Our target is a DUF982 domain-containing protein from an unclassified Mesorhizobium, and the sequence may cover just one domain: MNDRIFDSPVFVNSGGSLVQEIADLEDALEFLYEWPKERRGVSYQTALRACQRAFDSDYPLSAARQAFCGFAKTAKIHQEVTGAILWVVPEGRSRSGGLVT

We start from this antibody Fv: VH: QVQLKESGPGLVAPSQSLSITCTVSGFSLTDYGVHWVRQPPGKGLEWLGVIGSDGSTTYNSALMSRVSISKDNSKSQVFLKMKSLQTDDTAMYYCARFSVLDEPDDDDRDYWGQGTSVTVSS VL: QAVVTQESALTTSPGETVTLTCRSSTGAVRELHLPNWVQEKPDHLFTGLIGGTSGRLPGVPARFSGSLIGDKAALTITGAQTEDEAIYFCALSYKGARVFGGGTKLTVL

The predicted pose of the binder on its target:
Amino acid sequence: MNDRIFDSPVFVNSGGSLVQEIADLEDALEFLYEWPKERRGVSYQTALRACQRAFDSDYPLSAARQAFCGFAKTAKIHQEVTGAILWVVPEGRSRSGGLVT
Amino acid sequence: QVQLKESGPGLVAPSQSLSITCTVSGFSLTDYGVHWVRQPPGKGLEWLGVIGSDGSTTYNSALMSRVSISKDNSKSQVFLKMKSLQTDDTAMYYCARFSVLDEPDDDDRDYWGQGTSVTVSS
Amino acid sequence: QAVVTQESALTTSPGETVTLTCRSSTGAVRELHLPNWVQEKPDHLFTGLIGGTSGRLPGVPARFSGSLIGDKAALTITGAQTEDEAIYFCALSYKGARVFGGGTKLTVL
């Protein structure tokens, strides 16, 4: 079975001190399904469609990652990673294996 | 007018191999994946596998040692090959294009082929 | 391997609301399992009804709806009609593979 792992993770920060790692299609879909309904615009719908299709093997994984990045940038949550210590997470487990402070 | 049509051998002897061709029209195999599903007589549906738009494949783990899916994008054909057939492989075999979308638009329908009957008998 | 379980048979009457369920052996059914529903009528006539949890496919009558109820996926027919007598399959996606349930025979009397 293939886990639909992205070539590189996408990092998002939705307004807290927590940076979340989106490493695969399952992470992306979970993030999208939890996104506030009132903020589900065109870029959200494009990303959701691409990720759902990719999860069912209809659409290329890299294109789904790109669509998710586009959504994250439009929603102003995309986190560029430029160094080894850019993210700090509370100690504990995350679905994507997040970083521990 | 999306269509899928299966063509297969009908009758296969035990221990032999099965080859079925799915010919598609109305869409490009570079845009959509194609799934294979079978239904034994009087029983439910069994998913066999999928070949994606990029040519990647995923198989039913219970059958993956015997099942192979390939395609020729330029001929709009998807191929199912299954080896070491036994009588319990007797079934209707379908190729299909599925939608999994929460908000499907007009083009996001499920399309099923008519199916082809395969009987495995000595 | 995951097992998907459906009621083997249900009976309803025209005009009634009936709900079919789809249970996973692995735990609660979630949106990421991409629950979908397919109708089978004679002779091997398959019609997709729901593509995602609630994504009613084009051309499917509005009386059909998909949802999650508790730990299960559900197909609800609001105001069942005699032509709805059919076998209904659900499928769940696990790590990119589909698993079909055993199917529910719906009788409309």

The site combines helical residues, including Glu30, Tyr33, Arg49, Gln52, Arg53, Phe55 and Asp56, with the loop carrying Ser57 and Asp58. Antibody residues are marked HC or LC, for heavy or light chain, and numbered sequentially along each; unmarked residues are the target's. Every structure and outcome here is computed, with no experimental confirmation. Each design is built on the best so far, which I call the reference.

We begin with HC p.Val100Gly and LC p.Arg98Tyr, predicted to be unfavorable. Glycine gives up most of the valine's packing against Gln52 and Asp56, while tyrosine turns the salt bridge to Asp56 into a hydrogen bond. Either loss could be responsible.

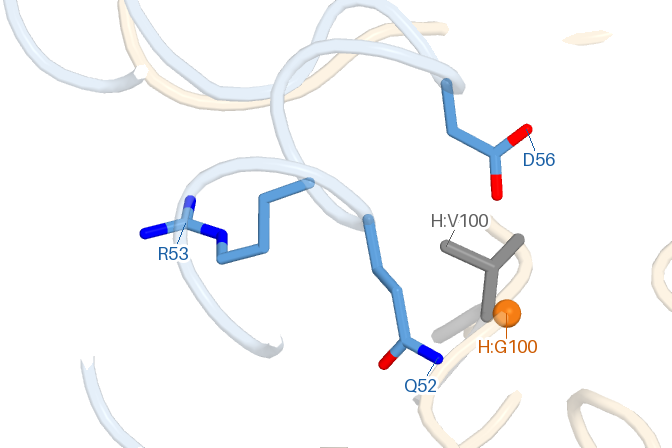
HC p.Val100Gly beside Gln52, Arg53 and Asp56, with the old side chain gray, the new orange and the target blue. Here and below, any dashes link polar atoms that lie close in one sampled model; the description keeps to bonds found in a majority of the models.

For HC p.Glu103Arg with LC p.Arg98Ser, the computed verdict is destabilizing. The new arginine rests against Gln45, but the short serine makes no lasting contact. The vanished salt bridge to Asp56 may outweigh the added packing.

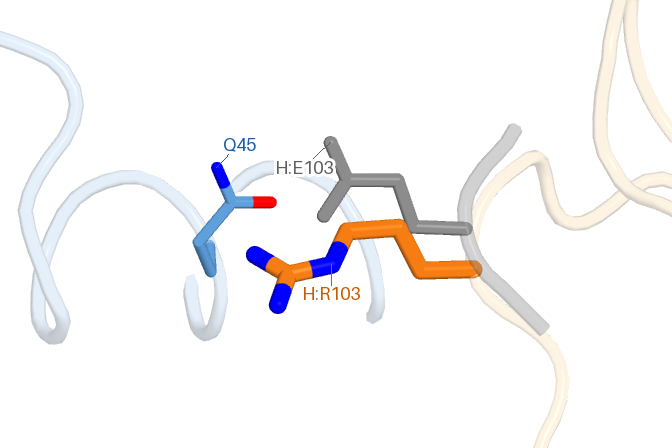
HC p.Glu103Arg near the target's Gln45.

Now take HC p.Tyr32Ser with LC p.Arg98Asn: probably looser than the reference, the prediction says. Serine trades packing on Arg53 for a hydrogen bond to Asp58, and asparagine hardly reaches Asp56. Every replacement of LC Arg98 has come with a second mutation, but together they suggest that Asp56 prefers a positive partner.

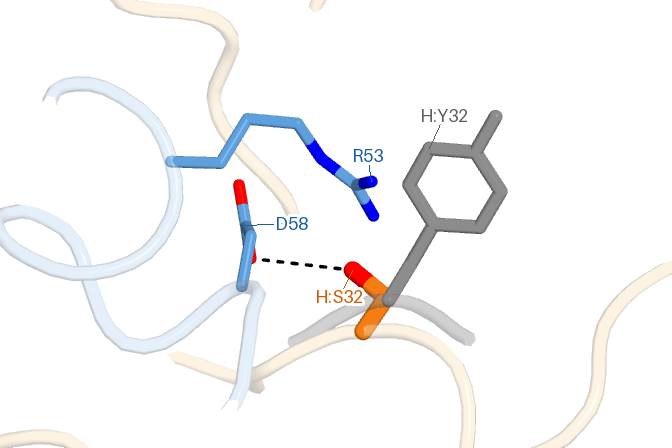
HC p.Tyr32Ser with the target's Arg53 and Asp58.

Engineered into the reference, HC p.Gly52Leu and HC p.Asp102Tyr greatly loosen predicted binding. Originally the glycine sits lightly by Ser57 and the aspartate hydrogen-bonds to Gln52. Both grow bulkier, so crowding is conceivable, but there is no reliable pose to inspect.

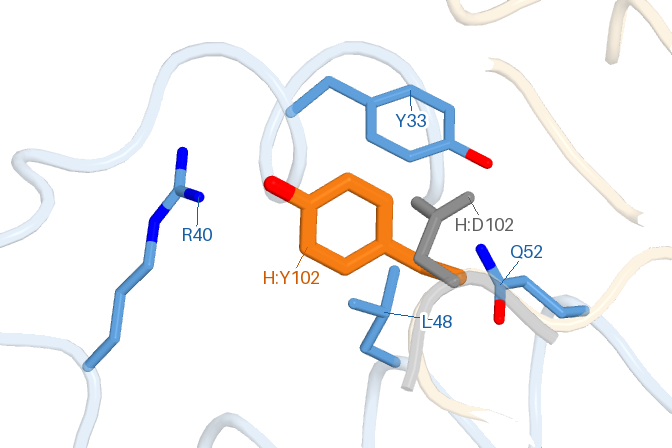
HC p.Asp102Tyr with Tyr33, Arg40, Leu48 and Gln52.

With LC p.Leu34Tyr alone, the antibody is expected to bind far worse. Leucine fits against Gln52 and Phe55; with tyrosine, the complex cannot be placed with confidence. I infer that the space is too tight for the ring.

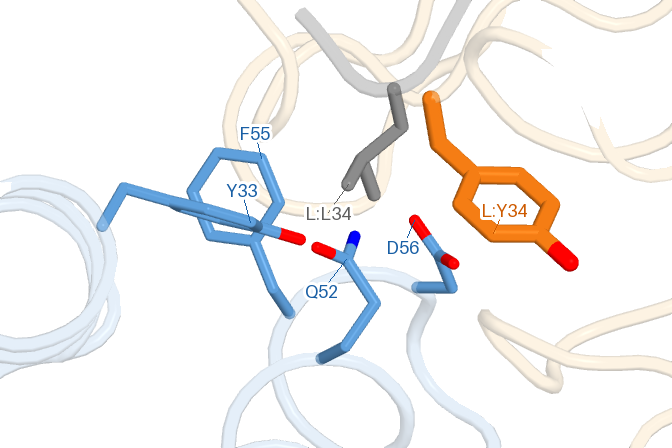
LC p.Leu34Tyr among Tyr33, Gln52, Phe55 and Asp56.

HC p.Tyr32Gln with HC p.Val100Ser has essentially no predicted effect. Glutamine only grazes Arg53, where tyrosine packs, while serine stays against Asp56 and adds a hydrogen bond to it. Gains and losses may cancel, and we keep the reference.

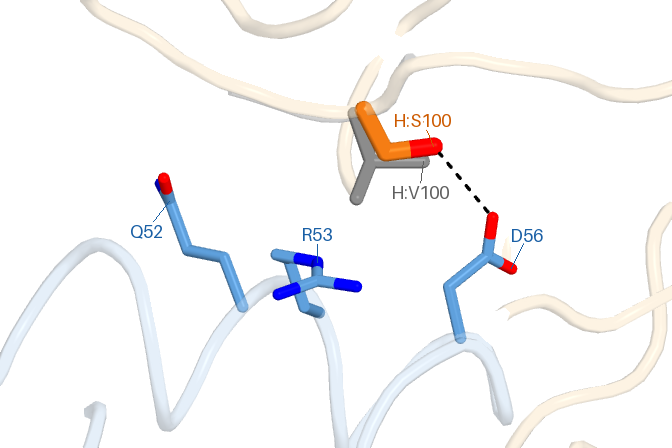
HC p.Val100Ser with Gln52, Arg53 and Asp56.

Pair HC p.Val100Ser with HC p.Leu101Tyr, and the modelled verdict is destabilizing. Serine again bonds to Asp56. Tyrosine keeps the leucine's contacts with Arg49 and Gln52, leans on Arg53, and hydrogen-bonds to Arg53 and Asp58. The interface looks richer, so the contacts do not explain the decline.

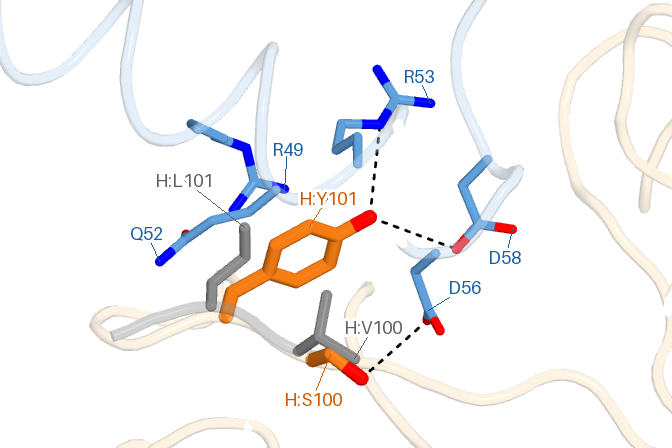
HC p.Leu101Tyr and HC p.Val100Ser with Arg49, Gln52, Arg53, Asp56 and Asp58.

Next come HC p.Tyr32Lys and HC p.Asp102Tyr, predicted to be much looser than the reference. No trustworthy pose emerges. Lysine would put a positive charge where a ring lies against Arg53, and tyrosine replaces the aspartate that bonds to Gln52. HC p.Asp102Tyr has now featured in both of the paired designs that lose their pose, which makes it a suspect without isolating it.

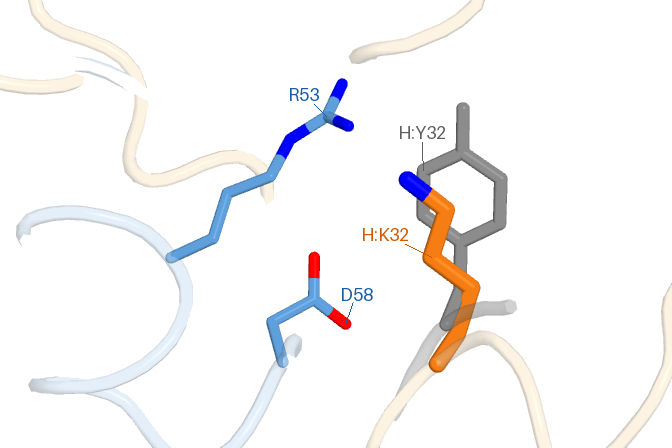
HC p.Tyr32Lys near Arg53 and Asp58.

Introducing HC p.Thr58Asn and LC p.Leu32Asp weakens computed binding. Asparagine finds a hydrogen bond to Asn2, where threonine has only glancing contacts. But the aspartate, replacing a leucine packed on Glu30, lies against Tyr33 and close to Glu26. Repulsion from this acidic patch is a plausible cost.

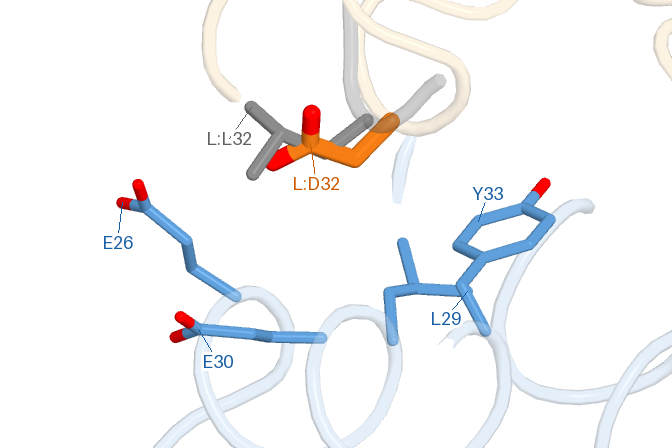
LC p.Leu32Asp among Glu26, Leu29, Glu30 and Tyr33.

With HC p.Asp31Gly in place, predicted binding stays about the same. This position hydrogen-bonds to Arg53 through its backbone, which glycine does equally well. The side chain seems dispensable, though the reference stays unchanged.

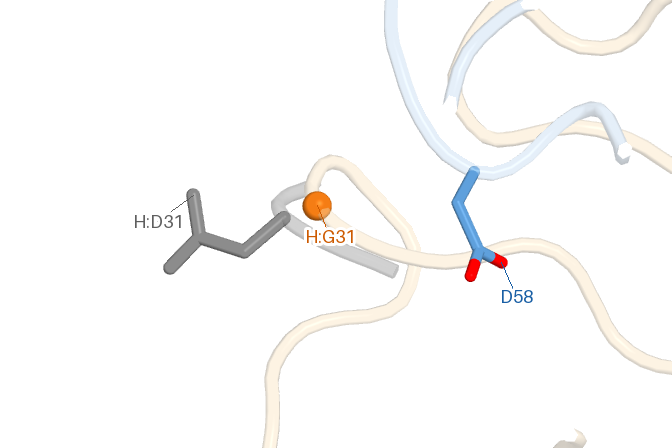
HC p.Asp31Gly near the target's Asp58.

HC p.Asp54Gly with LC p.Glu31Arg is computed to be unfavorable. The faint contact at HC position 54 shifts from Pro60 to Asp58, and arginine lies against Tyr33 just as glutamate does. These contacts offer no clear explanation.

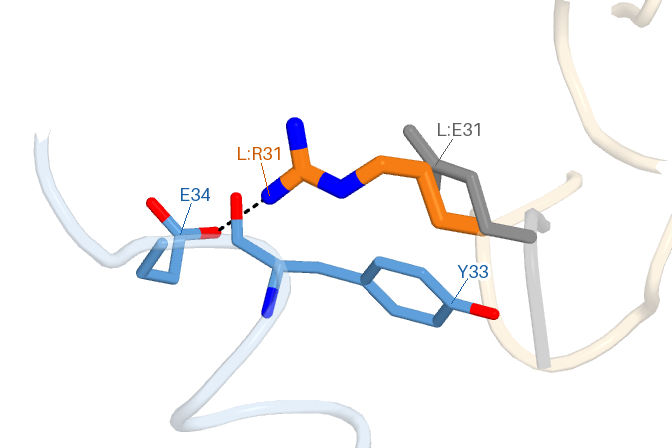
LC p.Glu31Arg beside Tyr33 and Glu34.

For LC p.Leu34Ser, the predicted verdict is destabilizing. Serine gains a hydrogen bond to Asp56 but surrenders the packing on Gln52 and Phe55. Recall the tyrosine here: with both larger and smaller residues faring worse, the position appears to want a medium-sized hydrophobic side chain.

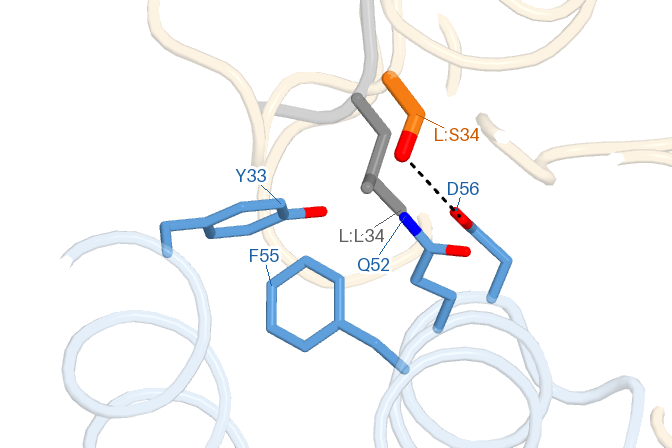
LC p.Leu34Ser with Tyr33, Gln52, Phe55 and Asp56.

Consider HC p.Asp108Glu with LC p.Glu31Thr, probably looser than the reference in the model. The salt bridge to Arg49 survives, as does the packing on Tyr33. Side-chain length may matter, but the contacts leave the cause open.

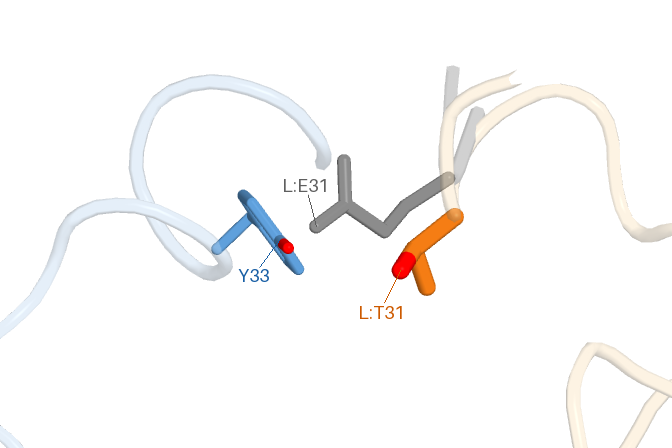
LC p.Glu31Thr beside the target's Tyr33.

Built into the reference, HC p.Leu101Tyr and LC p.Glu31Gln tighten predicted binding, and both carry forward. Tyrosine packs on Arg49 and Arg53, where leucine meets Arg49 and Gln52; aromatic rings often suit arginine's flat guanidinium group. Glutamine keeps the Tyr33 contact while shedding a charge near acidic residues, and LC Leu32 now reaches Phe55. The same tyrosine fares worse alongside HC Ser100, so context seems to matter, and the credit belongs to the pair.

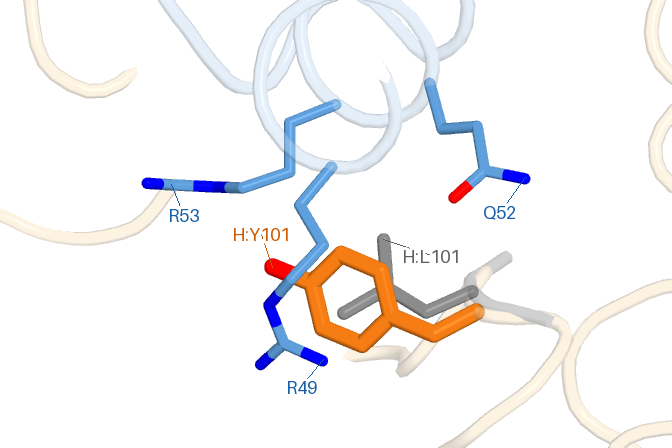
HC p.Leu101Tyr with Arg49, Gln52 and Arg53.

With LC p.Lys95Pro added, the antibody is expected to bind better, and this becomes our reference. Lysine merely brushes Asn2, Asp3, Arg4 and Phe55, whereas proline settles against Asn2 and Phe55. Hydrogen bonds to Ser57 from HC Thr58 and LC Gly96 disappear, so closer packing, and perhaps a stiffer loop, seem to more than compensate.

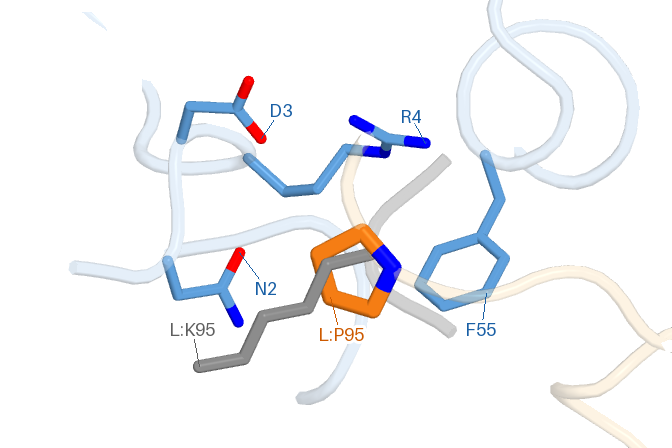
LC p.Lys95Pro with Asn2, Asp3, Arg4 and Phe55.

HC p.Gly52Lys comes out unfavorable in the prediction. Where glycine makes little contact, lysine forms a salt bridge to Asp3 and presses on Ser57 and Asp58. However, HC Ser53 loses its backbone hydrogen bond to Asp58, and HC Val100 leaves Arg53. A side chain here may disturb the close approach of the backbones, which would also fit the earlier leucine design.

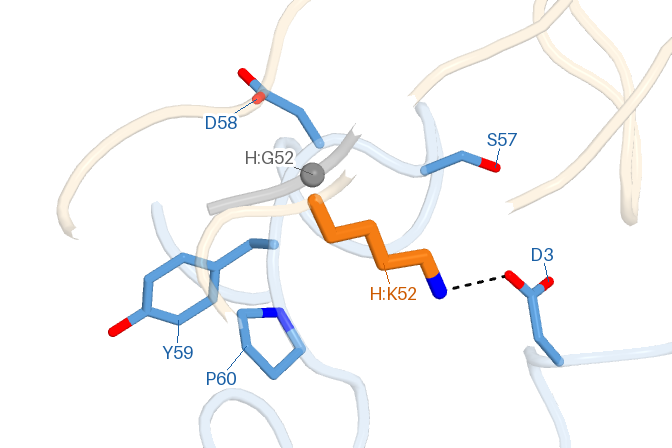
HC p.Gly52Lys with Asp3, Ser57, Asp58, Tyr59 and Pro60.

For HC p.Tyr101Phe with LC p.Ser93Tyr, the computed verdict is strongly destabilizing. Phenylalanine still covers Arg49 and Arg53 and adds Gln52, while tyrosine keeps the serine's contacts with Phe55 and Asp56. Elsewhere, HC Ser53 switches its backbone bond from Asp58 to Ser57, and HC Asp54 comes off Pro60. The extra bulk at LC position 93 may shift the fit, though the missing hydroxyl at HC position 101 could also contribute.

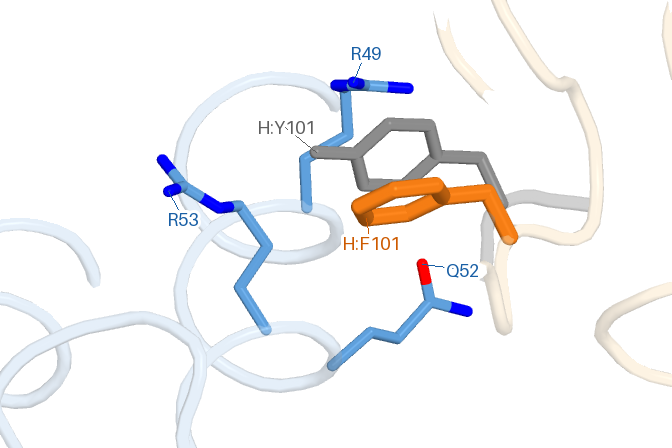
HC p.Tyr101Phe with Arg49, Gln52 and Arg53.

Now look at HC p.Ser53Thr with LC p.His33Asn: predicted to be tighter than the reference, so both are kept. Threonine preserves the backbone bond to Asp58, neither residue at LC position 33 holds a steady contact, and HC Val100 drops its packing on Arg53. The contacts do not account for the gain; an effect on loop shape is only a guess.

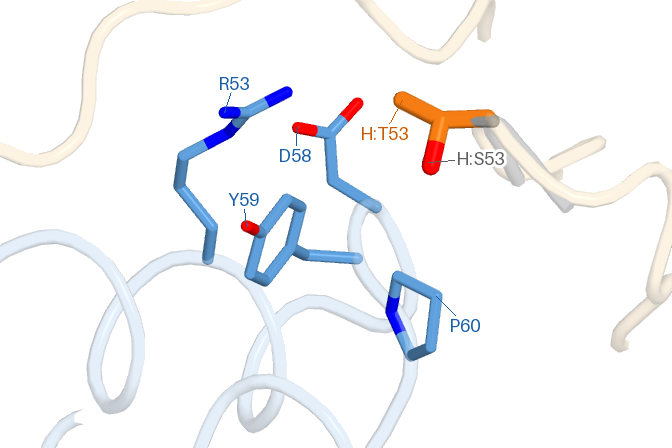
HC p.Ser53Thr with Arg53, Asp58, Tyr59 and Pro60.

That gives us the best design overall, carrying HC p.Ser53Thr and p.Leu101Tyr with LC p.Glu31Gln, p.His33Asn and p.Lys95Pro. It is predicted to bind far better than the starting antibody, through a confidently modelled interface.

Here is its sequence: VH: QVQLKESGPGLVAPSQSLSITCTVSGFSLTDYGVHWVRQPPGKGLEWLGVIGTDGSTTYNSALMSRVSISKDNSKSQVFLKMKSLQTDDTAMYYCARFSVYDEPDDDDRDYWGQGTSVTVSS VL: QAVVTQESALTTSPGETVTLTCRSSTGAVRQLNLPNWVQEKPDHLFTGLIGGTSGRLPGVPARFSGSLIGDKAALTITGAQTEDEAIYFCALSYPGARVFGGGTKLTVL

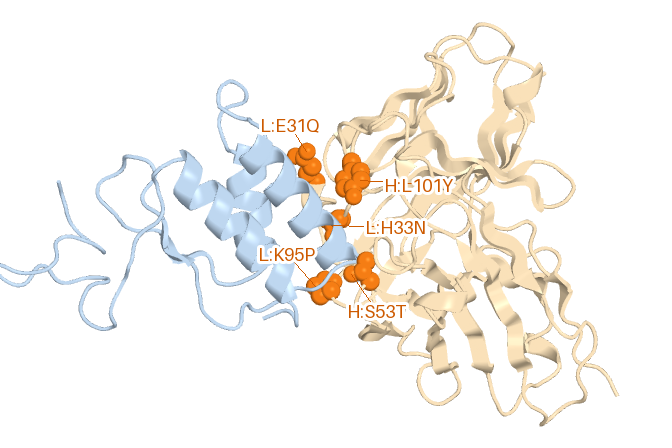
The final complex, with the target pale blue, the antibody pale orange and the changed side chains as orange spheres.

So what does this target want? The predictions favor complementary charges: HC Asp105 and HC Asp108 facing Arg49, LC Arg30 facing Glu26 and Glu30, and LC Arg98 facing Asp56. Around Phe55 they favor compact packing from LC Leu32, LC Leu34 and LC Pro95, with a small polar residue at LC position 93. Tyrosine at HC position 101 suits Arg49 and Arg53, at least with valine before it and neutral LC Gln31 against Tyr33. Along the Ser57 and Asp58 loop, they favor close backbone contact, with HC Gly52 left small.

They argue against resizing LC Leu34 or enlarging HC Gly52 and, less certainly because those mutations come in pairs, against losing LC Arg98, putting an acid at LC position 32, or placing tyrosine at HC position 102 or LC position 93. In these models, a new hydrogen bond or salt bridge seldom pays when it costs the existing fit.